Side-chain swaps in a nanobody against a Veillonella DUF3343 protein

The site on this DUF3343 domain-containing protein from Veillonella posed a mixed chemical problem. A binder had to cover leucines, a phenylalanine and a stretch of helix left bare by glycines, while accommodating the arginines and aspartates around them. Nobody measured binding here, and every structure and outcome is a computed prediction.

The target sequence was: MDTLIMFTSYYFATKAETLFKEKGLVMKLIPTPPQLHHACGLCILLKRVDLGRALGYMRDNGISHSGVYSYGGSAKDCVKLSADELFGESLRG

The starting nanobody was: QVQLVESGGGVVQPGRSLRLSCAASGFTLPIFRMGWYRQAPGKQRELVASIFFIGGYTNYADSVKGRFTISRDNSKNTMYLQMNSLKPEDTAVYYCATETMSRDSWKTEKHWGQGTQVTVSS

Co-folded model of the target and the binder:
């Protein structure tokens, strides 16, 4: 698991976890790395291949997030990702 | 601007197959998800199938599971819907849709094709 979804509130983080479990999406609810976010102490760790599915579920159910990060097992290894970095292959049309 | 071109619709007998195609062009933001929707006369437009560009995960309406298959060609931004074992209740206008994702806000914007008619009747 190499991708973090950050949340603006514990409400959205736990709502997302419940939804992902219902949908059979493999993930972990973990403490937010301290250097990344102070307002919400929970985030979701998942595999990169599941990110599109996870974001789709969240949108379809009104669950917001505050960013997506790569995760290397410590806060120093976390890099904020842009939509271009994740989805930019489709722009080669 | 964003253009979605559907093809492959027609009139067929029950039990036969059709393959729909949707070619996407002119977008300046990355595609997040593509899907097929359908609208029968007097009914609301409904999701038939969708596919995410990351991971390739697919979703289907219960009414088409096992009969319809969505796929995409990564090199062409083209999506397909293989429709097998067609039934009269599959009769509808089928619309291609794409969701592009904003670079900064992670919001999506939905774009629609003009639709292609599928008619299943004796």
């Amino acid at each position: 698991m190499d991708t973090l979804i950050m949340f603006t509130s514990y409400y959205f983080a736990t709502k997302a976890e419940t939804l992902f479990k219902e949908k059979g999406l493999v993930m972990k609810l973990i403490p937010t790395p301290p250097q990344l976010h102070h307002a919400c102490g929970l985030c979701i760790l998942l595999k990169r291949v599941d990110l599109g599915r996870a974001l789709g579920y969240m949108r379809d159910n009104g669950i917001s997030h505050s960013g997506v990060y790569s995760y290397g097992g410590s806060a120093k290894d976390c890099v904020k990702l842009s939509a271009d970095e994740l989805f930019g292959e489709s722009l080669r049309g | 601007q964003v253009q979605l071109v559907e093809s492959g619709g027609g009139v067929v007998q029950p039990g036969r197959s059709l393959r729909l195609s949707c070619a996407a062009s002119g977008f300046t933001l990355p595609i997040f998800r593509m899907g097929w929707y359908r609208q029968a006369p007097g009914k609301q437009r409904e999701l038939v199938a969708s596919i995410f560009f990351i991971g390739g995960y697919t979703n289907y309406a219960d009414s088409v599971k096992g009969r319809f298959t969505i796929s995409r060609d990564n090199s062409k931004n083209t999506m397909y819907l293989q429709m097998n074992s067609l039934k009269p209740e599959d009769t509808a206008v089928y619309y291609c849709a794409t969701e592009t994702m904003s670079r900064d806000s992670w919001k999506t914007e939905k774009h629609w094709g003009q639709g292609t008619q599928v008619t299943v009747s004796s």

Numbering runs sequentially along each chain, without an antibody scheme. At the outset, binder F32 in CDR1 and F52 in CDR2 lay over target G52 and G56, while binder P30, F32, I54 and M101 gathered around target F87. Binder R33 and R103 formed salt bridges with target D60 and D84, respectively. Each variant was made from the current lead, initially this design, and all swaps were in the binder.

W106L on this target was a probable impairment. The CDR3 tryptophan had spread across target L55, H65, V68, S82 and L86, and with leucine the binder could not be placed reliably. I suspect the smaller side chain left too much of that patch uncovered.

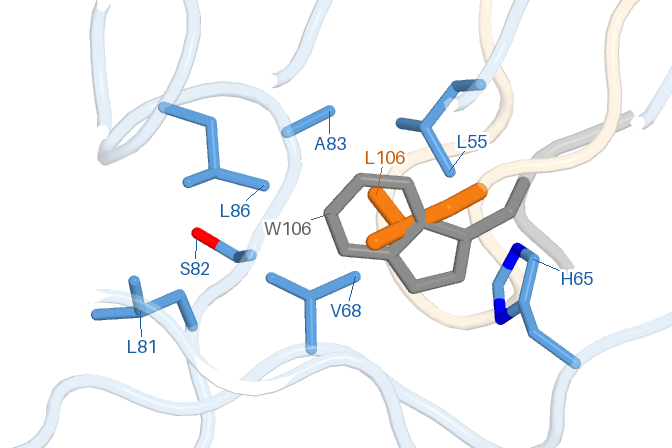
W106L is shown with the old side chain gray, the new one orange and target residues, including L55, H65, V68 and L86, blue. Only one of the repeated predictions is pictured each time, with dashes for its possible hydrogen bonds; only those that persist from model to model count as bonds in the text.

My read on F52R with F53H was a probable loss in affinity. Binder F52 had rested against target G52, R53 and G56, and binder F53 against target S90. No dependable pose emerged afterward. An arginine beside target R53 may have been repelled, but the two swaps were not separated.

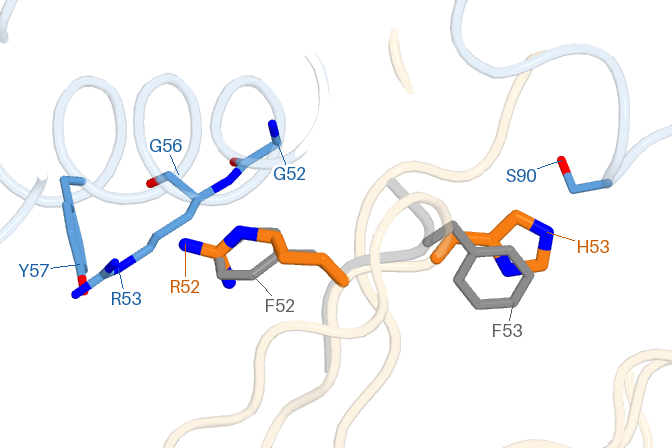
F52R and F53H are laid onto the earlier pose near target G52, R53, G56 and S90.

Once R103E was introduced, the nanobody became a far weaker binder in the prediction, with no trustworthy pose. The arginine had paired with target D84, so the swap presumably turned an attraction into a repulsion between carboxylates.

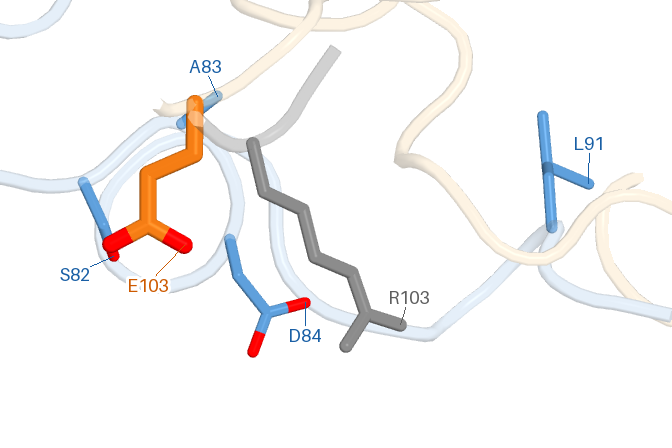
R103E is shown with target S82, A83, D84 and L91.

With S102F, the modelled interaction persisted essentially unaltered, and the starting design remained the current lead. Serine and phenylalanine alike only grazed target A83, so the ring apparently had little to bury itself against.

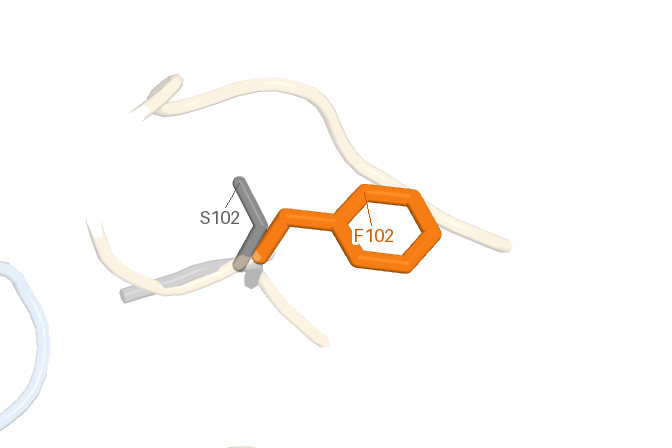
S102F is shown with no target residue near enough to draw.

Engineered into the current lead, S105L tightened predicted binding and was kept. The serine had made no lasting contact, whereas leucine settled against target V68, A83 and L86, and its backbone hydrogen-bonded to target H65. Binder W106 picked up target S64, while binder I31 let go of target S90 and binder M101 of target A83. Covering the nonpolar patch seems to have outweighed those losses.

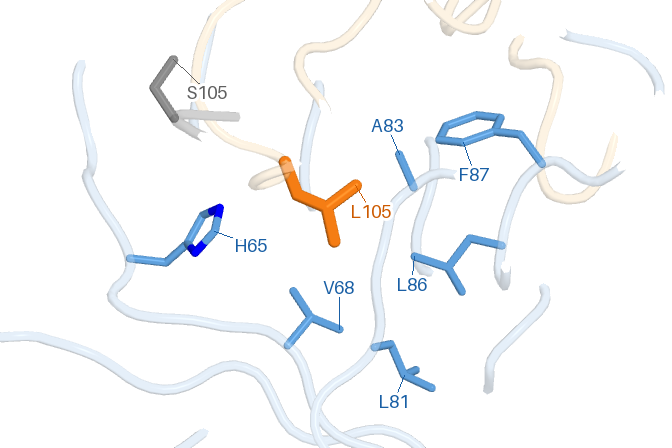
S105L is shown near target H65, V68, A83 and L86, with the old binder laid onto the new pose.

G55M with S102Y was a probable impairment, and a large one. The original residues had only brushed target V49 and A83, respectively, and the variant had no convincing pose. Since position 102 had tolerated a ring earlier, I suspect the loss of glycine, which allows turns that other residues strain to make, but that was not tested alone.

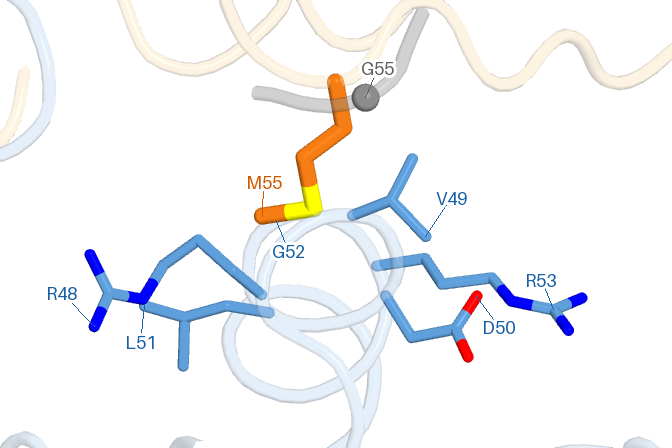
G55M is laid onto the earlier pose beside target R48 through R53.

I read I54W as a probable loss in affinity. The isoleucine had touched target L51, G52, L86 and F87, and tryptophan kept all of these while reaching target R48. The contacts did not explain the decline, though the bulky ring may have fitted less comfortably.

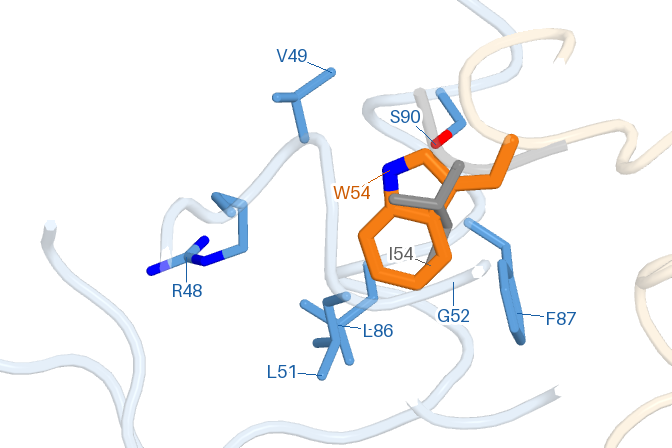
I54W is shown among target R48, L51, G52, L86 and F87.

When W106L was introduced again, now beside L105, the nanobody became a tighter predicted binder, and the swap was carried forward. By then the tryptophan lay against target I63, S64 and H65. Leucine retained the H65 contact and added a hydrogen bond from its backbone to target R59. Binder L105 had taken over target V68 and L86, which may be why a previously harmful swap now helped.

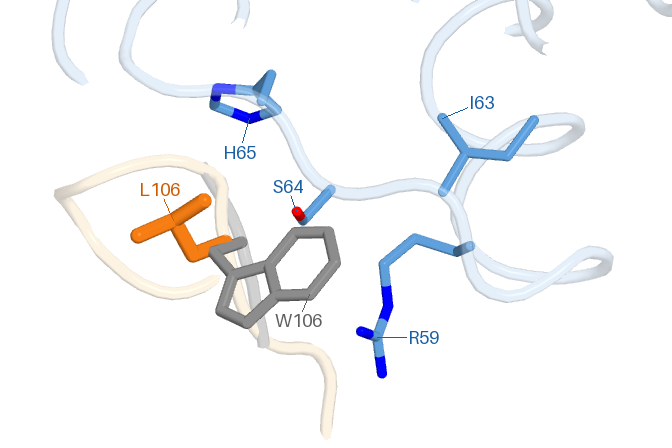
W106L is shown beside target R59, I63, S64 and H65.

Once M101I and K107D went in, the computed interaction strengthened, and both were kept. Isoleucine leaned on target F87 as methionine had, and position 107 stayed at the fringe of target R59. A stiffer side chain or a friendlier charge could have helped, but the unchanged contacts offered no way to choose.

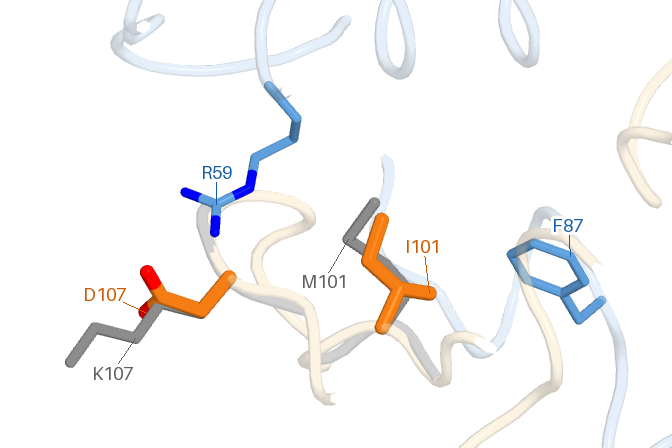
M101I and K107D are shown with target F87 and R59.

Built into the current lead, F52Y preserved predicted binding and was not adopted. Either ring covered target G52, R53 and G56, suggesting that the flat face mattered and the hydroxyl added little.

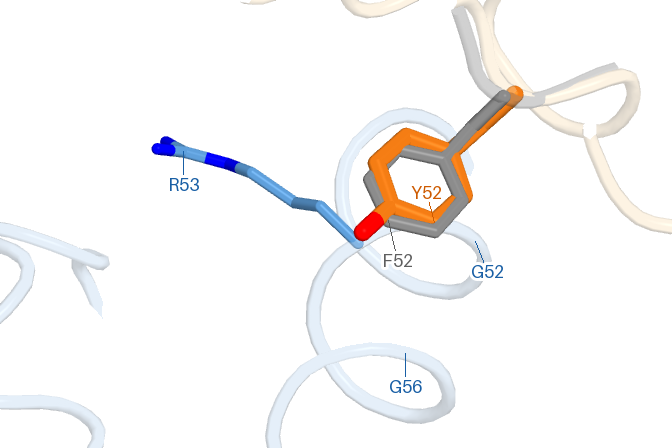
F52Y is shown against target G52, R53 and G56.

F52Y together with T108P was a probable impairment, and a severe one. Position 52 kept its contacts and proline touched target R59 as threonine had, but binder Y57 lost a hydrogen bond it had been making to target R53. With F52Y neutral alone, proline was the likely cause, perhaps through constraining the CDR3 backbone.

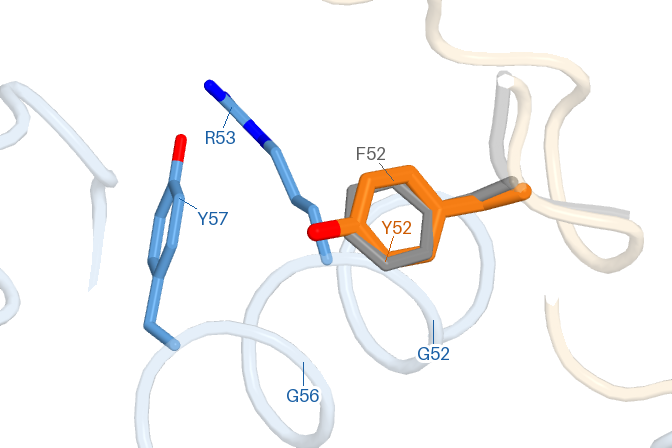
F52Y from this pair is shown with the target's G52, R53, G56 and Y57.

My read on F32M with R103T was a probable drop in affinity. Binder F32 had covered target G52, L55 and G56, but methionine met target F87 instead, and binder I54 traded target G52 for V49. Threonine retained the backbone-to-backbone hydrogen bond between position 103 and target A83. It gave up the salt bridge to target D84, while also removing a positive charge near target R92. Either swap could have accounted for the drop.

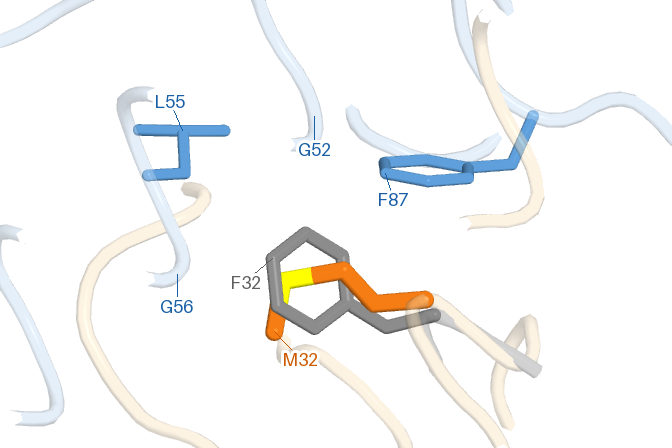
F32M is shown with target G52, L55, G56 and F87.

Once D107K restored the lysine, the nanobody was predicted to bind neither more tightly nor more weakly, so D107 stayed. Both residues merely skimmed target R59. This indifference to charge pointed to M101I as the source of the earlier paired gain.

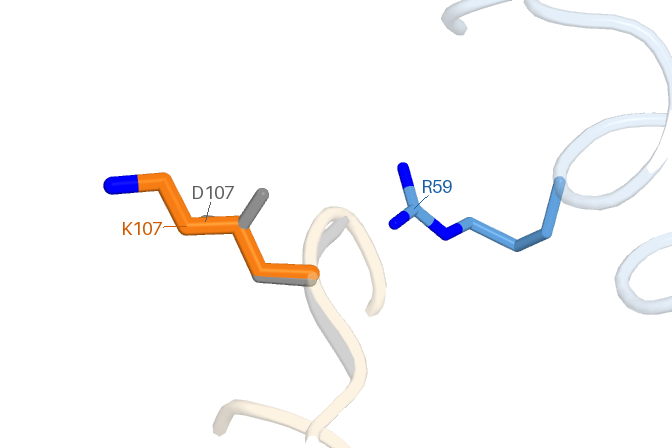
D107K is shown beside target R59.

With R103D and D107T, the modelled interaction weakened. Aspartate kept the backbone bond to target A83 and added hydrogen bonds to the backbone of target A83 and D84, but it replaced the D84 salt bridge with a meeting of like charges. Position 107 still hardly reached target R59, so I would blame the charge reversal at 103.

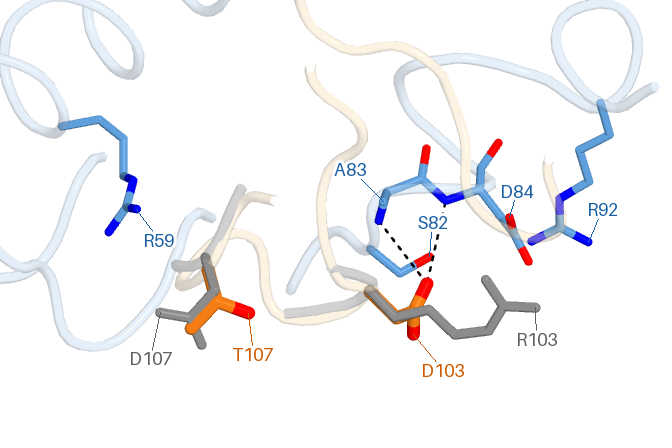
R103D and D107T are shown with target R59, A83, D84 and R92.

Engineered into the current lead, I101W greatly loosened predicted binding. Tryptophan held on to target F87 and reached target L55, and binder L105 also met F87. However, binder F32 lost target G52, L55 and G56, and binder E99 came close to the like charge of target D60. The large ring seems to have pushed F32 off the helix.

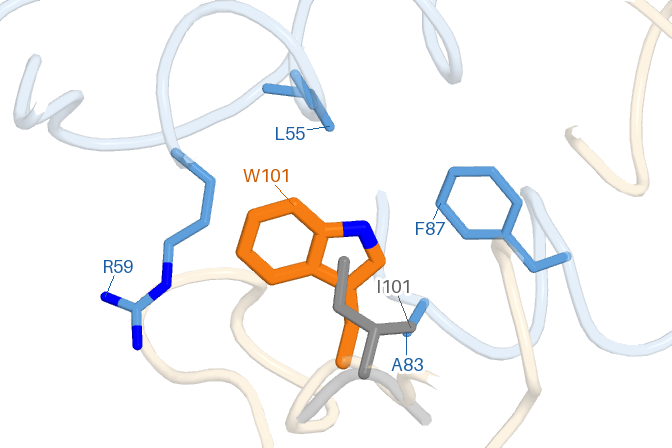
I101W is shown among target L55, R59, A83 and F87.

Y57F with I101L was a probable impairment. Phenylalanine still lay against target R53 but, lacking the hydroxyl, lost the hydrogen bond to it. Leucine touched target F87 as isoleucine had. The missing bond was the visible explanation, although the altered branching at 101 could also have contributed.

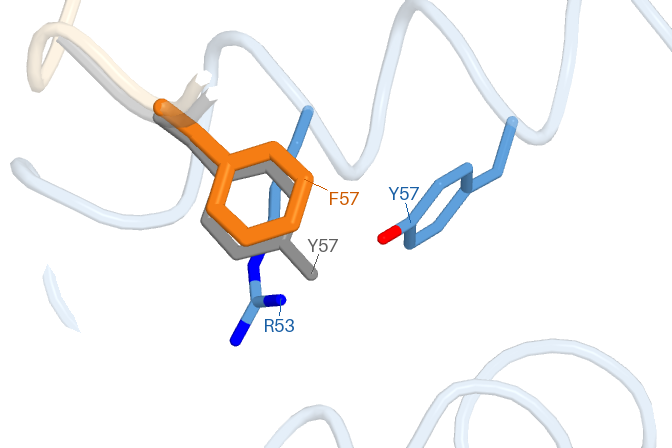
The binder's Y57F is shown beside the target's R53 and Y57.

I read P30L with F52N as probably a large loss in affinity. Proline had sat against target A83 and F87, and phenylalanine across target G52, R53 and G56, but the variant could not be positioned with any certainty. A looser CDR1, the loss of the ring over the glycines, or both could have been responsible.

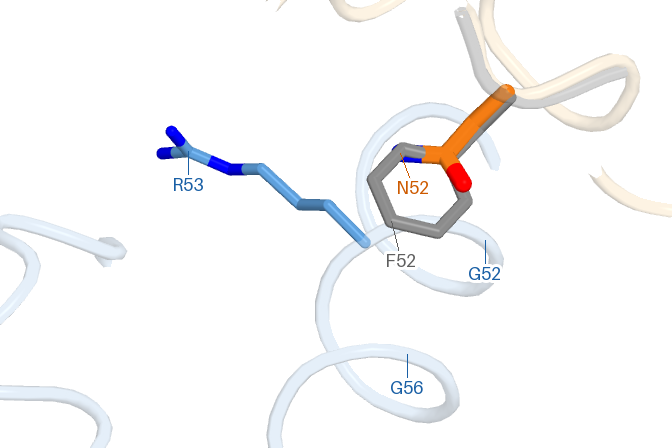
F52N is laid onto the earlier pose near target G52, R53 and G56.

The best design of the series carried M101I, S105L, W106L and K107D. It ranked far above the start in the predictions, and its interface was modelled with moderate confidence.

Its sequence was: QVQLVESGGGVVQPGRSLRLSCAASGFTLPIFRMGWYRQAPGKQRELVASIFFIGGYTNYADSVKGRFTISRDNSKNTMYLQMNSLKPEDTAVYYCATETISRDLLDTEKHWGQGTQVTVSS

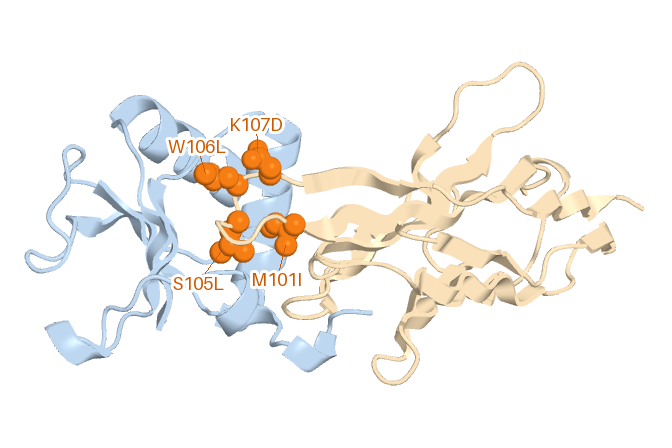
The whole final complex is shown with the target pale blue, the binder pale orange and side chains that differ from the start as orange spheres.

For this target, the predictions favored aromatic rings at binder positions 32 and 52 over the helix glycines, and moderately sized aliphatic residues nearby: I54 and I101 against target F87, and L105 against target V68, A83 and L86. Leucine was preferred at 106, beside target H65, only once L105 was present. The favored polar partners were binder R103 for target D84 and, less certainly, binder Y57 for target R53. Binder R33 still paired with target D60 in the final model, but was never varied.

The predictions argued against tryptophan at 54 or 101 and an acid at 103. From paired swaps, they also cast doubt on proline at 108 and on replacing binder G55 or P30. Positions 102 and 107 tolerated the single swaps tried and offered no evident gain. What the models favored was a close fit to the nonpolar patch, with side chains sized to leave their neighbors in place and complementary charges along its rim.